Minibinder variants against an Enterobacteriaceae DUF4180 domain-containing protein

Target, the DUF4180 domain-containing protein: MMTEELIQTGEIKVLCFAEQGSTFDDDAVREGIGQAIELQAEWIALPIKRLPDSFFDLRTGVAGLWLQKLVNYRLGLAILGDVEPWQRKSKALEALIVECNRGKSCWFLPDLASLQERLAKTGQ

Starting binder: MTLEEALEELREALRRVEDEDEVLRASAPAVYRRLGEEELAEFFRRVRGVKEEVREERRRRGQ

Folding the sequences together gives this model.
Amino acid sequence: MMTEELIQTGEIKVLCFAEQGSTFDDDAVREGIGQAIELQAEWIALPIKRLPDSFFDLRTGVAGLWLQKLVNYRLGLAILGDVEPWQRKSKALEALIVECNRGKSCWFLPDLASLQERLAKTGQ
Amino acid sequence: MTLEEALEELREALRRVEDEDEVLRASAPAVYRRLGEEELAEFFRRVRGVKEEVREERRRRGQ
Repeated sequence: MMTEELIQTGEIKVLCFAEQGSTFDDDAVREGIGQAIELQAEWIALPIKRLPDSFFDLRTGVAGLWLQKLVNYRLGLAILGDVEPWQRKSKALEALIVECNRGKSCWFLPDLASLQERLAKTGQ
Repeated sequence: MTLEEALEELREALRRVEDEDEVLRASAPAVYRRLGEEELAEFFRRVRGVKEEVREERRRRGQ
């Protein structure tokens, strides 16, 4: 069983990671970026359950570093799942999620279908 | 660092970077660590306003 799958929405390729698997760390992000480049994907979709707690504690800097890396490689990031529990715990995280969702390259969305719908609307 | 210093750094970064969607790169992880929770929340809430300020500066200068 493969842990990641390349999915195409229109002309846009998305490297989608499965919910089953280990928690992502810096090495997994680096490897995922490499895979996305090799497969010519424009987006990476990560299930929220695969993200470490440190990602959601903004003061660790983990989210900032990962988002910065993805933008540096011109890759979009979609975090898929229920963000409500995390938003209730942190006003800063809630505000970050709102700002990301207003942009073009980092989105927090409930599921893959929502990502595909949004990508189809932006012509991306 | 203060909230106002962080916002000024954001403003300067946006002036250097043509793509406004790069705000997270411009905000560097160090900003995330140096502000308290409420200040950081306010920082992200102010991002849209700062982007608009920079856009308006460009329009006035013919950029």

Every structure and effect reported here came from computational prediction, and none was measured.

Round 1 put lysine in place of binder Glu22, which only grazed target Val71. Predicted binding after the replacement was about the same, so the starting design remained the reference, the best design so far. Lys22 rested against Val71 but brought its positive charge near target Arg74, and the added packing and the repulsion may have cancelled out.

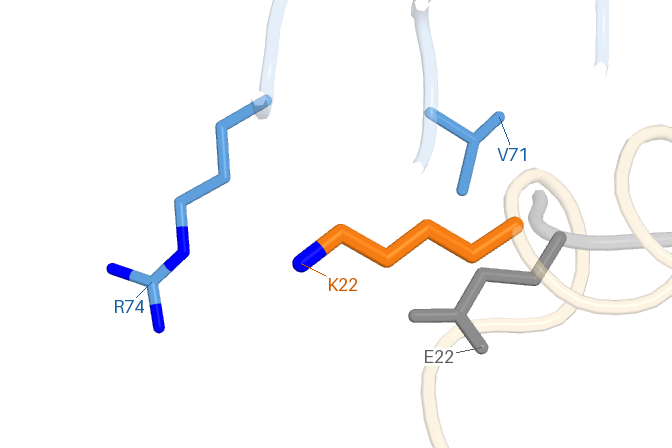
Lysine (orange) in place of binder Glu22 (gray), with target Val71 and Arg74 (blue). Only one of the repeated predictions is pictured each time, with dashes for its possible hydrogen bonds; a bond that most other predictions lack is treated as absent in the text.

Round 2 combined lysine in place of Ala41 with arginine in place of Val47. The alanine had sat against target Lys91 and Ala92, and the valine against target Glu99. Note on this pair: it greatly weakened predicted affinity and was dropped. The variant could not be placed reliably on the target. A long, positive side chain beside Lys91 might have caused crowding and repulsion, but neither replacement was tried alone.

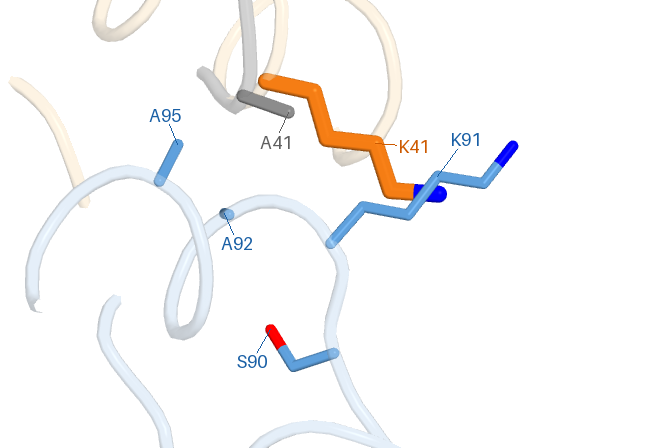
Lysine in place of binder Ala41, overlaid on the reference pose, with target Ser90, Lys91, Ala92 and Ala95.

Round 3 tried tryptophan in place of Asp21. The aspartate had lain along a target loop at Gly103 and Lys104, hydrogen bonding to the Lys104 backbone and to both the backbone and side chain of Ser105. As modelled, the replacement probably impaired binding, and it was not kept. Trp21 leaned on target Val71, Arg74, Leu75 and Ser105, but this packing apparently could not make up for the carboxylate's hydrogen bonds.

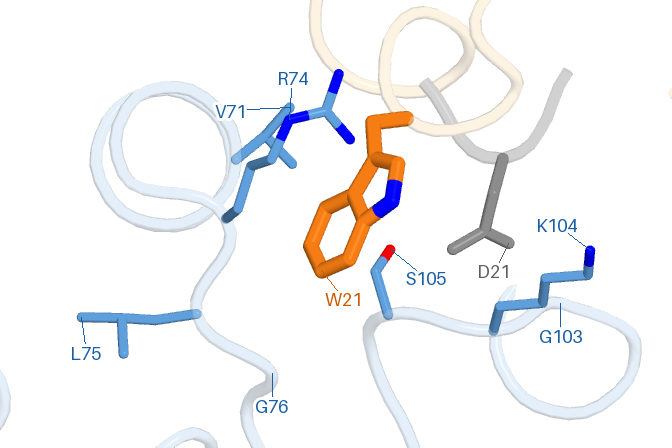
Tryptophan in place of binder Asp21, with target Val71, Arg74, Leu75 and Gly103 through Ser105.

Round 4 put tryptophan in place of Arg48, which lay against target Arg102 despite their like charges. The prediction was a likely wash, and the reference stood. Trp48 still touched Arg102, without the repulsion, while binder Arg25 and Arg33 lost hydrogen bonds to the target backbone. Those losses may have offset the relief, or the repulsion may have cost little to begin with.

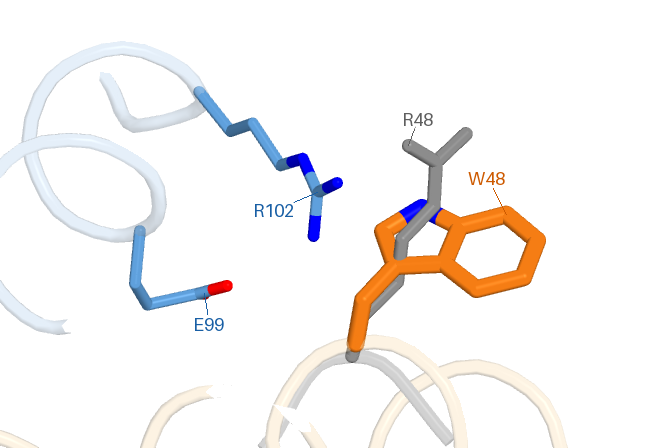
Tryptophan in place of binder Arg48, with target Glu99 and Arg102.

Round 5 tested isoleucine in place of Phe44, whose ring rested on Ala95 and Leu96 in a target helix. Computed binding after the replacement was weaker, so phenylalanine stayed. Ile44 kept those partners and also met target Ala92 and Glu99. Binder Arg48 gained a salt bridge to Glu99, but binder Asp21 lost its bonds to the target loop's backbone. A flat ring may have seated the binder better than a branched chain with more neighbours.

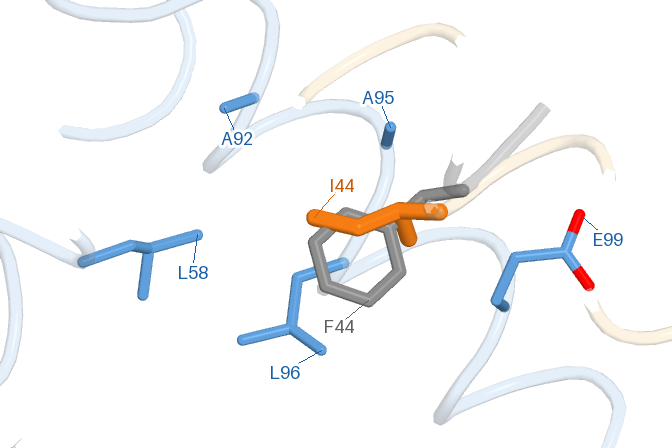
Isoleucine in place of binder Phe44, with target Leu58, Ala92, Ala95, Leu96 and Glu99.

Round 6 introduced aspartate in place of Arg33, which touched target Thr60 and hydrogen bonded to its backbone. Note on this charge reversal: it left predicted affinity about as it was and was not carried forward. Asp33 gave up Thr60 and only brushed target Arg59, suggesting that the arginine's contacts had contributed little.

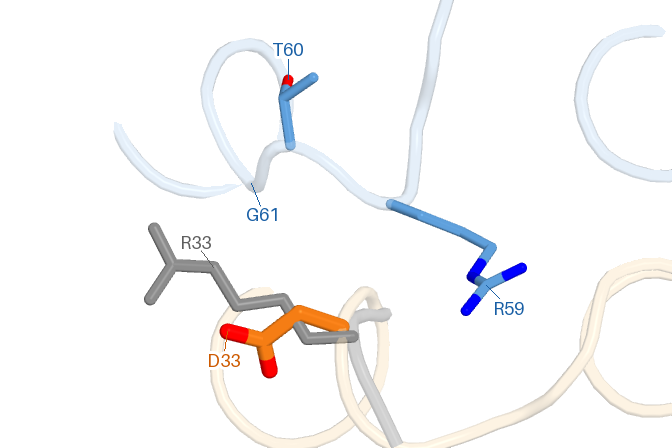
Aspartate in place of binder Arg33, with target Arg59, Thr60 and Gly61.

Round 7 put histidine in place of Val47, which sat against target Glu99. The prediction indicated that this probably impaired binding, and valine was retained. His47 hardly reached Glu99, and contacts shifted on the binder's second helix, where Leu24 left target Leu67 and Arg25 picked up target Ser105. The larger, polar ring may have fitted less snugly than the compact valine.

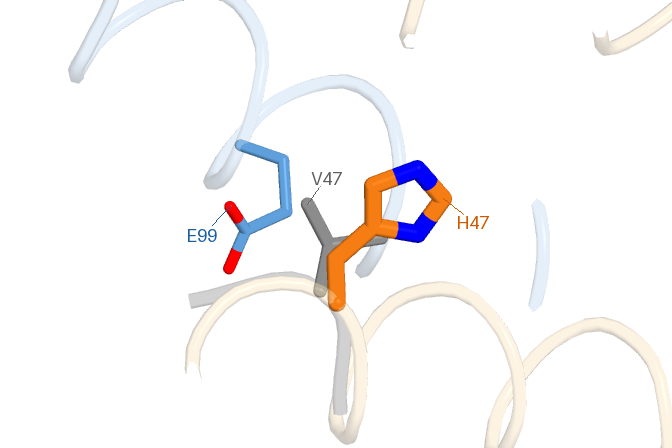
Histidine in place of binder Val47, with target Glu99.

Round 8 tried methionine in place of Tyr32, which contacted target Leu58 and Gly64. By the prediction this was likely an improvement, and the variant became the reference. Met32 held those contacts and added target Ala63 and Leu96, while binder Leu24 moved from target Leu67 to Glu99. A flexible, nonpolar chain plausibly followed this hydrophobic surface more closely than a rigid ring tipped with a hydroxyl.

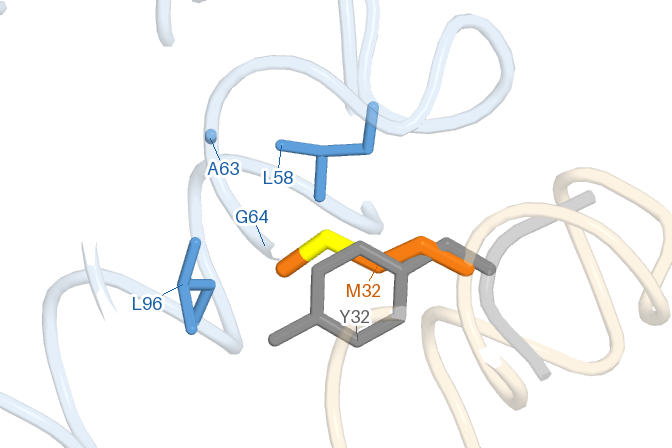
Methionine in place of binder Tyr32, with target Leu58, Ala63, Gly64 and Leu96.

Round 9 tested histidine in place of Phe44, the partner of target Ala95 and Leu96. Predicted binding after the replacement was far weaker, and the reference was unchanged. No dependable bound structure emerged. Taken with the isoleucine result, this suggested that the position needed both size and hydrophobicity, which a smaller, polar ring could not supply.

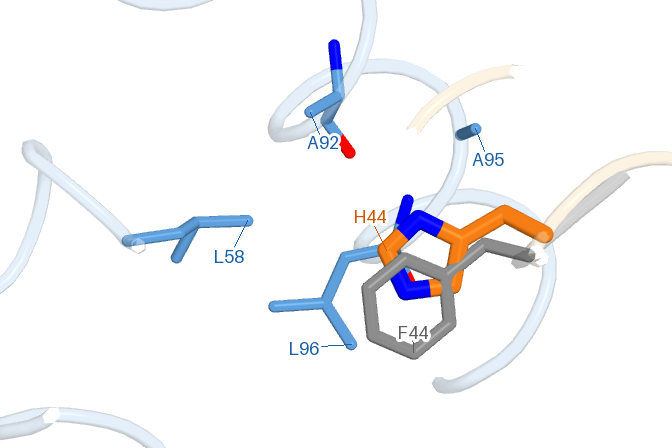
Histidine in place of binder Phe44, overlaid on the reference pose, with target Leu58, Ala92, Ala95 and Leu96.

Round 10 paired alanine in place of Asp19 with valine in place of Leu24. Asp19, in a binder loop, had no lasting contact with the target, while Leu24 touched target Glu99. Note on the pair: it weakened computed affinity and was set aside. Neither new residue engaged the target consistently. Valine may have been too short to reach, or Asp19 may have stabilized the start of the second helix, but the effects could not be separated.

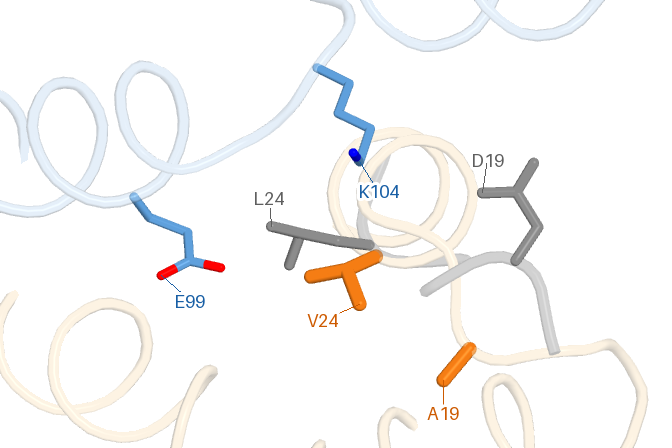
Valine in place of binder Leu24 and alanine in place of Asp19, with target Glu99 and Lys104.

Round 11 combined glycine in place of Ala41, which nestled against target Lys91 and Ala92, with phenylalanine in place of Arg45, which skimmed target Ala95. Together they probably impaired modelled binding, and neither was kept. Both new residues made only glancing contact, and binder Glu37 lost its hydrogen bonds to the backbone of Lys91 and Ala92. Glycine could have loosened both the packing and the third helix, though its share of the loss was unknown.

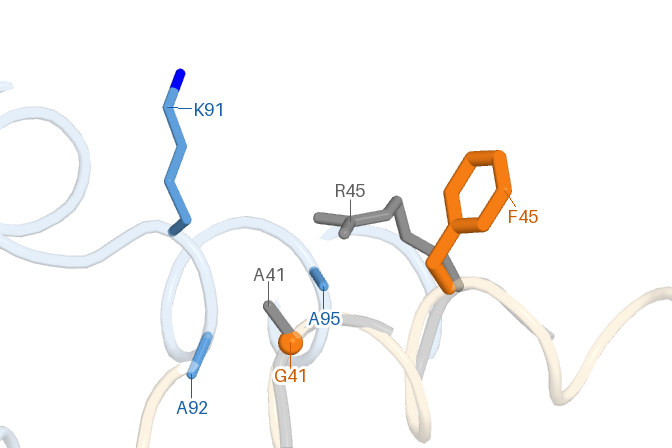
Glycine in place of binder Ala41 and phenylalanine in place of Arg45, with target Lys91, Ala92 and Ala95.

Round 12 put isoleucine in place of Leu24, next to target Glu99, and histidine in place of Phe44, over target Ala95 and Leu96. The pair was predicted to be a large setback and was discarded. The binder's placement was too uncertain to assign contacts. His44 alone had done similar harm in round 9, so it probably sufficed here, leaving the effect of Ile24 unresolved.

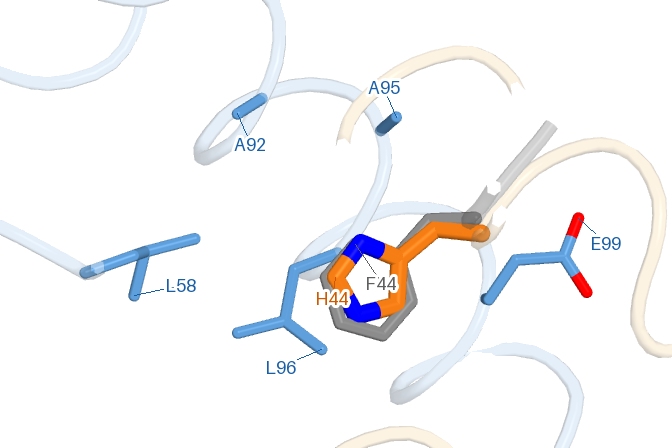
Histidine in place of binder Phe44, with target Leu58, Ala92, Ala95, Leu96 and Glu99.

Round 13 tried valine in place of Leu35, a binder loop residue in faint contact with target Arg59. Binding after the replacement was predicted to be much weaker, so leucine stayed. Val35 had no persistent target contact, and binder Glu37 lost its bonds to the backbone of target Lys91 and Ala92. The direct contacts of Leu35 did not explain so large a drop. Valine, which branches close to the backbone, may have reshaped the loop that positioned Glu37.

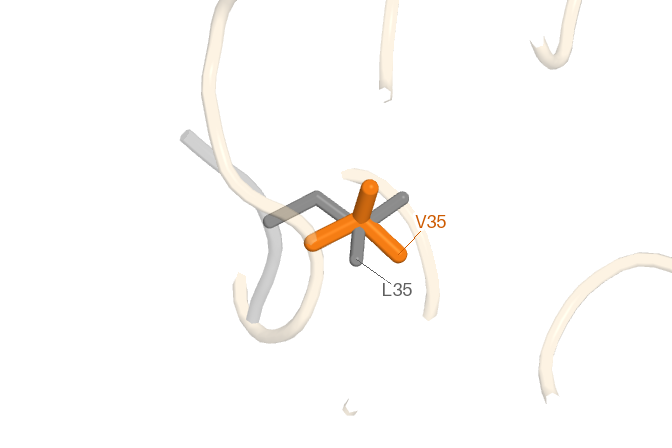
Valine in place of binder Leu35, with no target residue near enough to draw.

Round 14 introduced tyrosine in place of Arg25, which in the reference lay across target Leu67 and Val71. Note on this replacement: it improved predicted affinity and joined Met32 in the new reference. Tyr25 kept those partners and extended to target Cys100 and Cys106, although binder Leu24 lost touch with target Glu99. This largely nonpolar patch likely suited an aromatic ring better than a charged side chain.

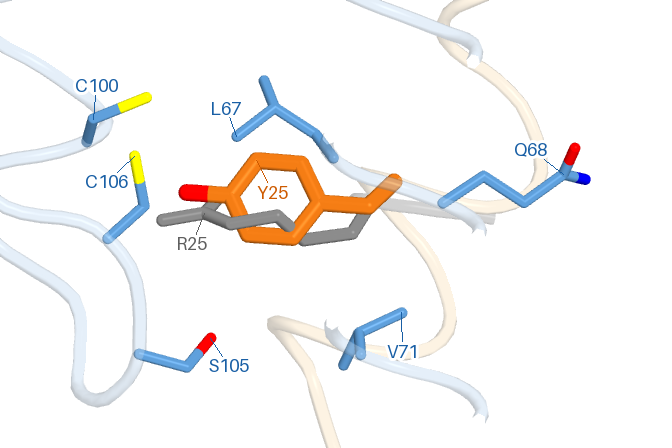
Tyrosine in place of binder Arg25, with target Leu67, Gln68, Val71, Cys100, Ser105 and Cys106.

Round 15 put methionine in place of Glu37, which hydrogen bonded to target Ser90 and to the backbone of target Lys91 and Ala92. Judging by the prediction, this probably impaired binding, and glutamate was retained. Met37 lay against target Arg59 instead, and binder Met32 added target Gly61. Backbone amides exposed at the start of a helix are good partners for a carboxylate, and methionine presumably could not fill that capping role.

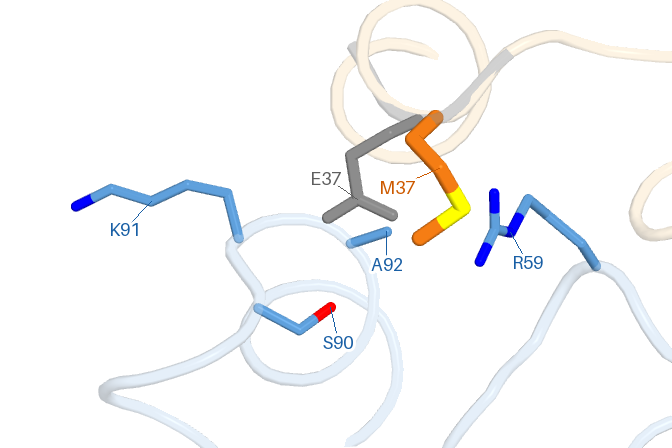
Methionine in place of binder Glu37, with target Arg59, Ser90, Lys91 and Ala92.

Round 16 combined phenylalanine in place of Glu22 with asparagine in place of Ala26. In the reference, Glu22 formed a salt bridge with target Arg74, and the Ala26 backbone hydrogen bonded to target Gln68. As computed, the pair was likely an improvement, and both entered the reference. Phe22 traded the salt bridge for packing against target Val71, while Asn26 hydrogen bonded to target Gln68 and Asn72. Covering the valine, pairing amide with amide, or both could have accounted for the gain.

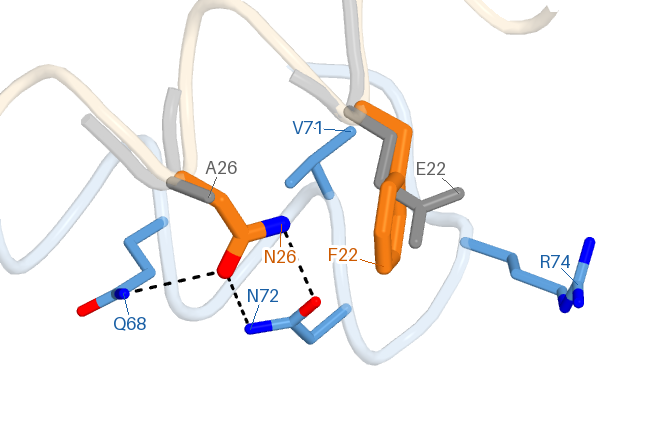
Asparagine in place of binder Ala26 and phenylalanine in place of Glu22, with target Gln68, Val71, Asn72 and Arg74.

The best design overall was the round 16 variant, carrying Phe22, Tyr25, Asn26 and Met32. Its interface was modelled with confidence, and its predicted binding was far better than that of the start.

Final binder: MTLEEALEELREALRRVEDEDFVLYNSAPAVMRRLGEEELAEFFRRVRGVKEEVREERRRRGQ

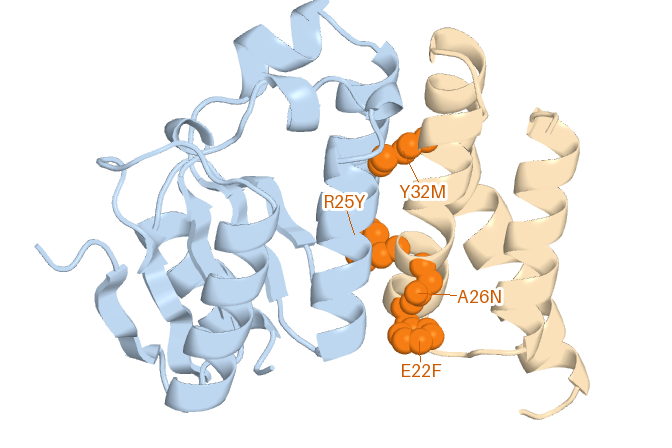
The whole final complex, with the target in pale blue, the binder in pale orange and the side chains that differ from the start as orange spheres.

On the binder's second helix, the predictions favored a flexible, nonpolar methionine at 32 against target Leu58, Ala63, Gly64 and Leu96, and an aromatic tyrosine at 25 against target Leu67, Val71, Cys100 and Cys106. Binder Phe22 and Asn26 were favored as a pair, matching nonpolar and polar parts of the same target helix. On the third helix, the preference was for a large hydrophobic ring at 44 over target Ala95 and Leu96, a compact valine at 47 and, less certainly, alanine at 41. Carboxylates were preferred where the target offered backbone partners, with binder Asp21 at target Lys104 and Ser105, and binder Glu37 at target Ser90 through Ala92. Binder Pro29, Leu40 and Lys51 also lined the interface but were never varied.

The predictions argued against exchanging those carboxylates for hydrophobic side chains, putting histidine at 44 or 47, or using isoleucine at 44. They also strongly favored leucine over valine at binder position 35, despite its scant contact with the target. Changing the charge at binder positions 33 and 48 made little predicted difference in the replacements tried.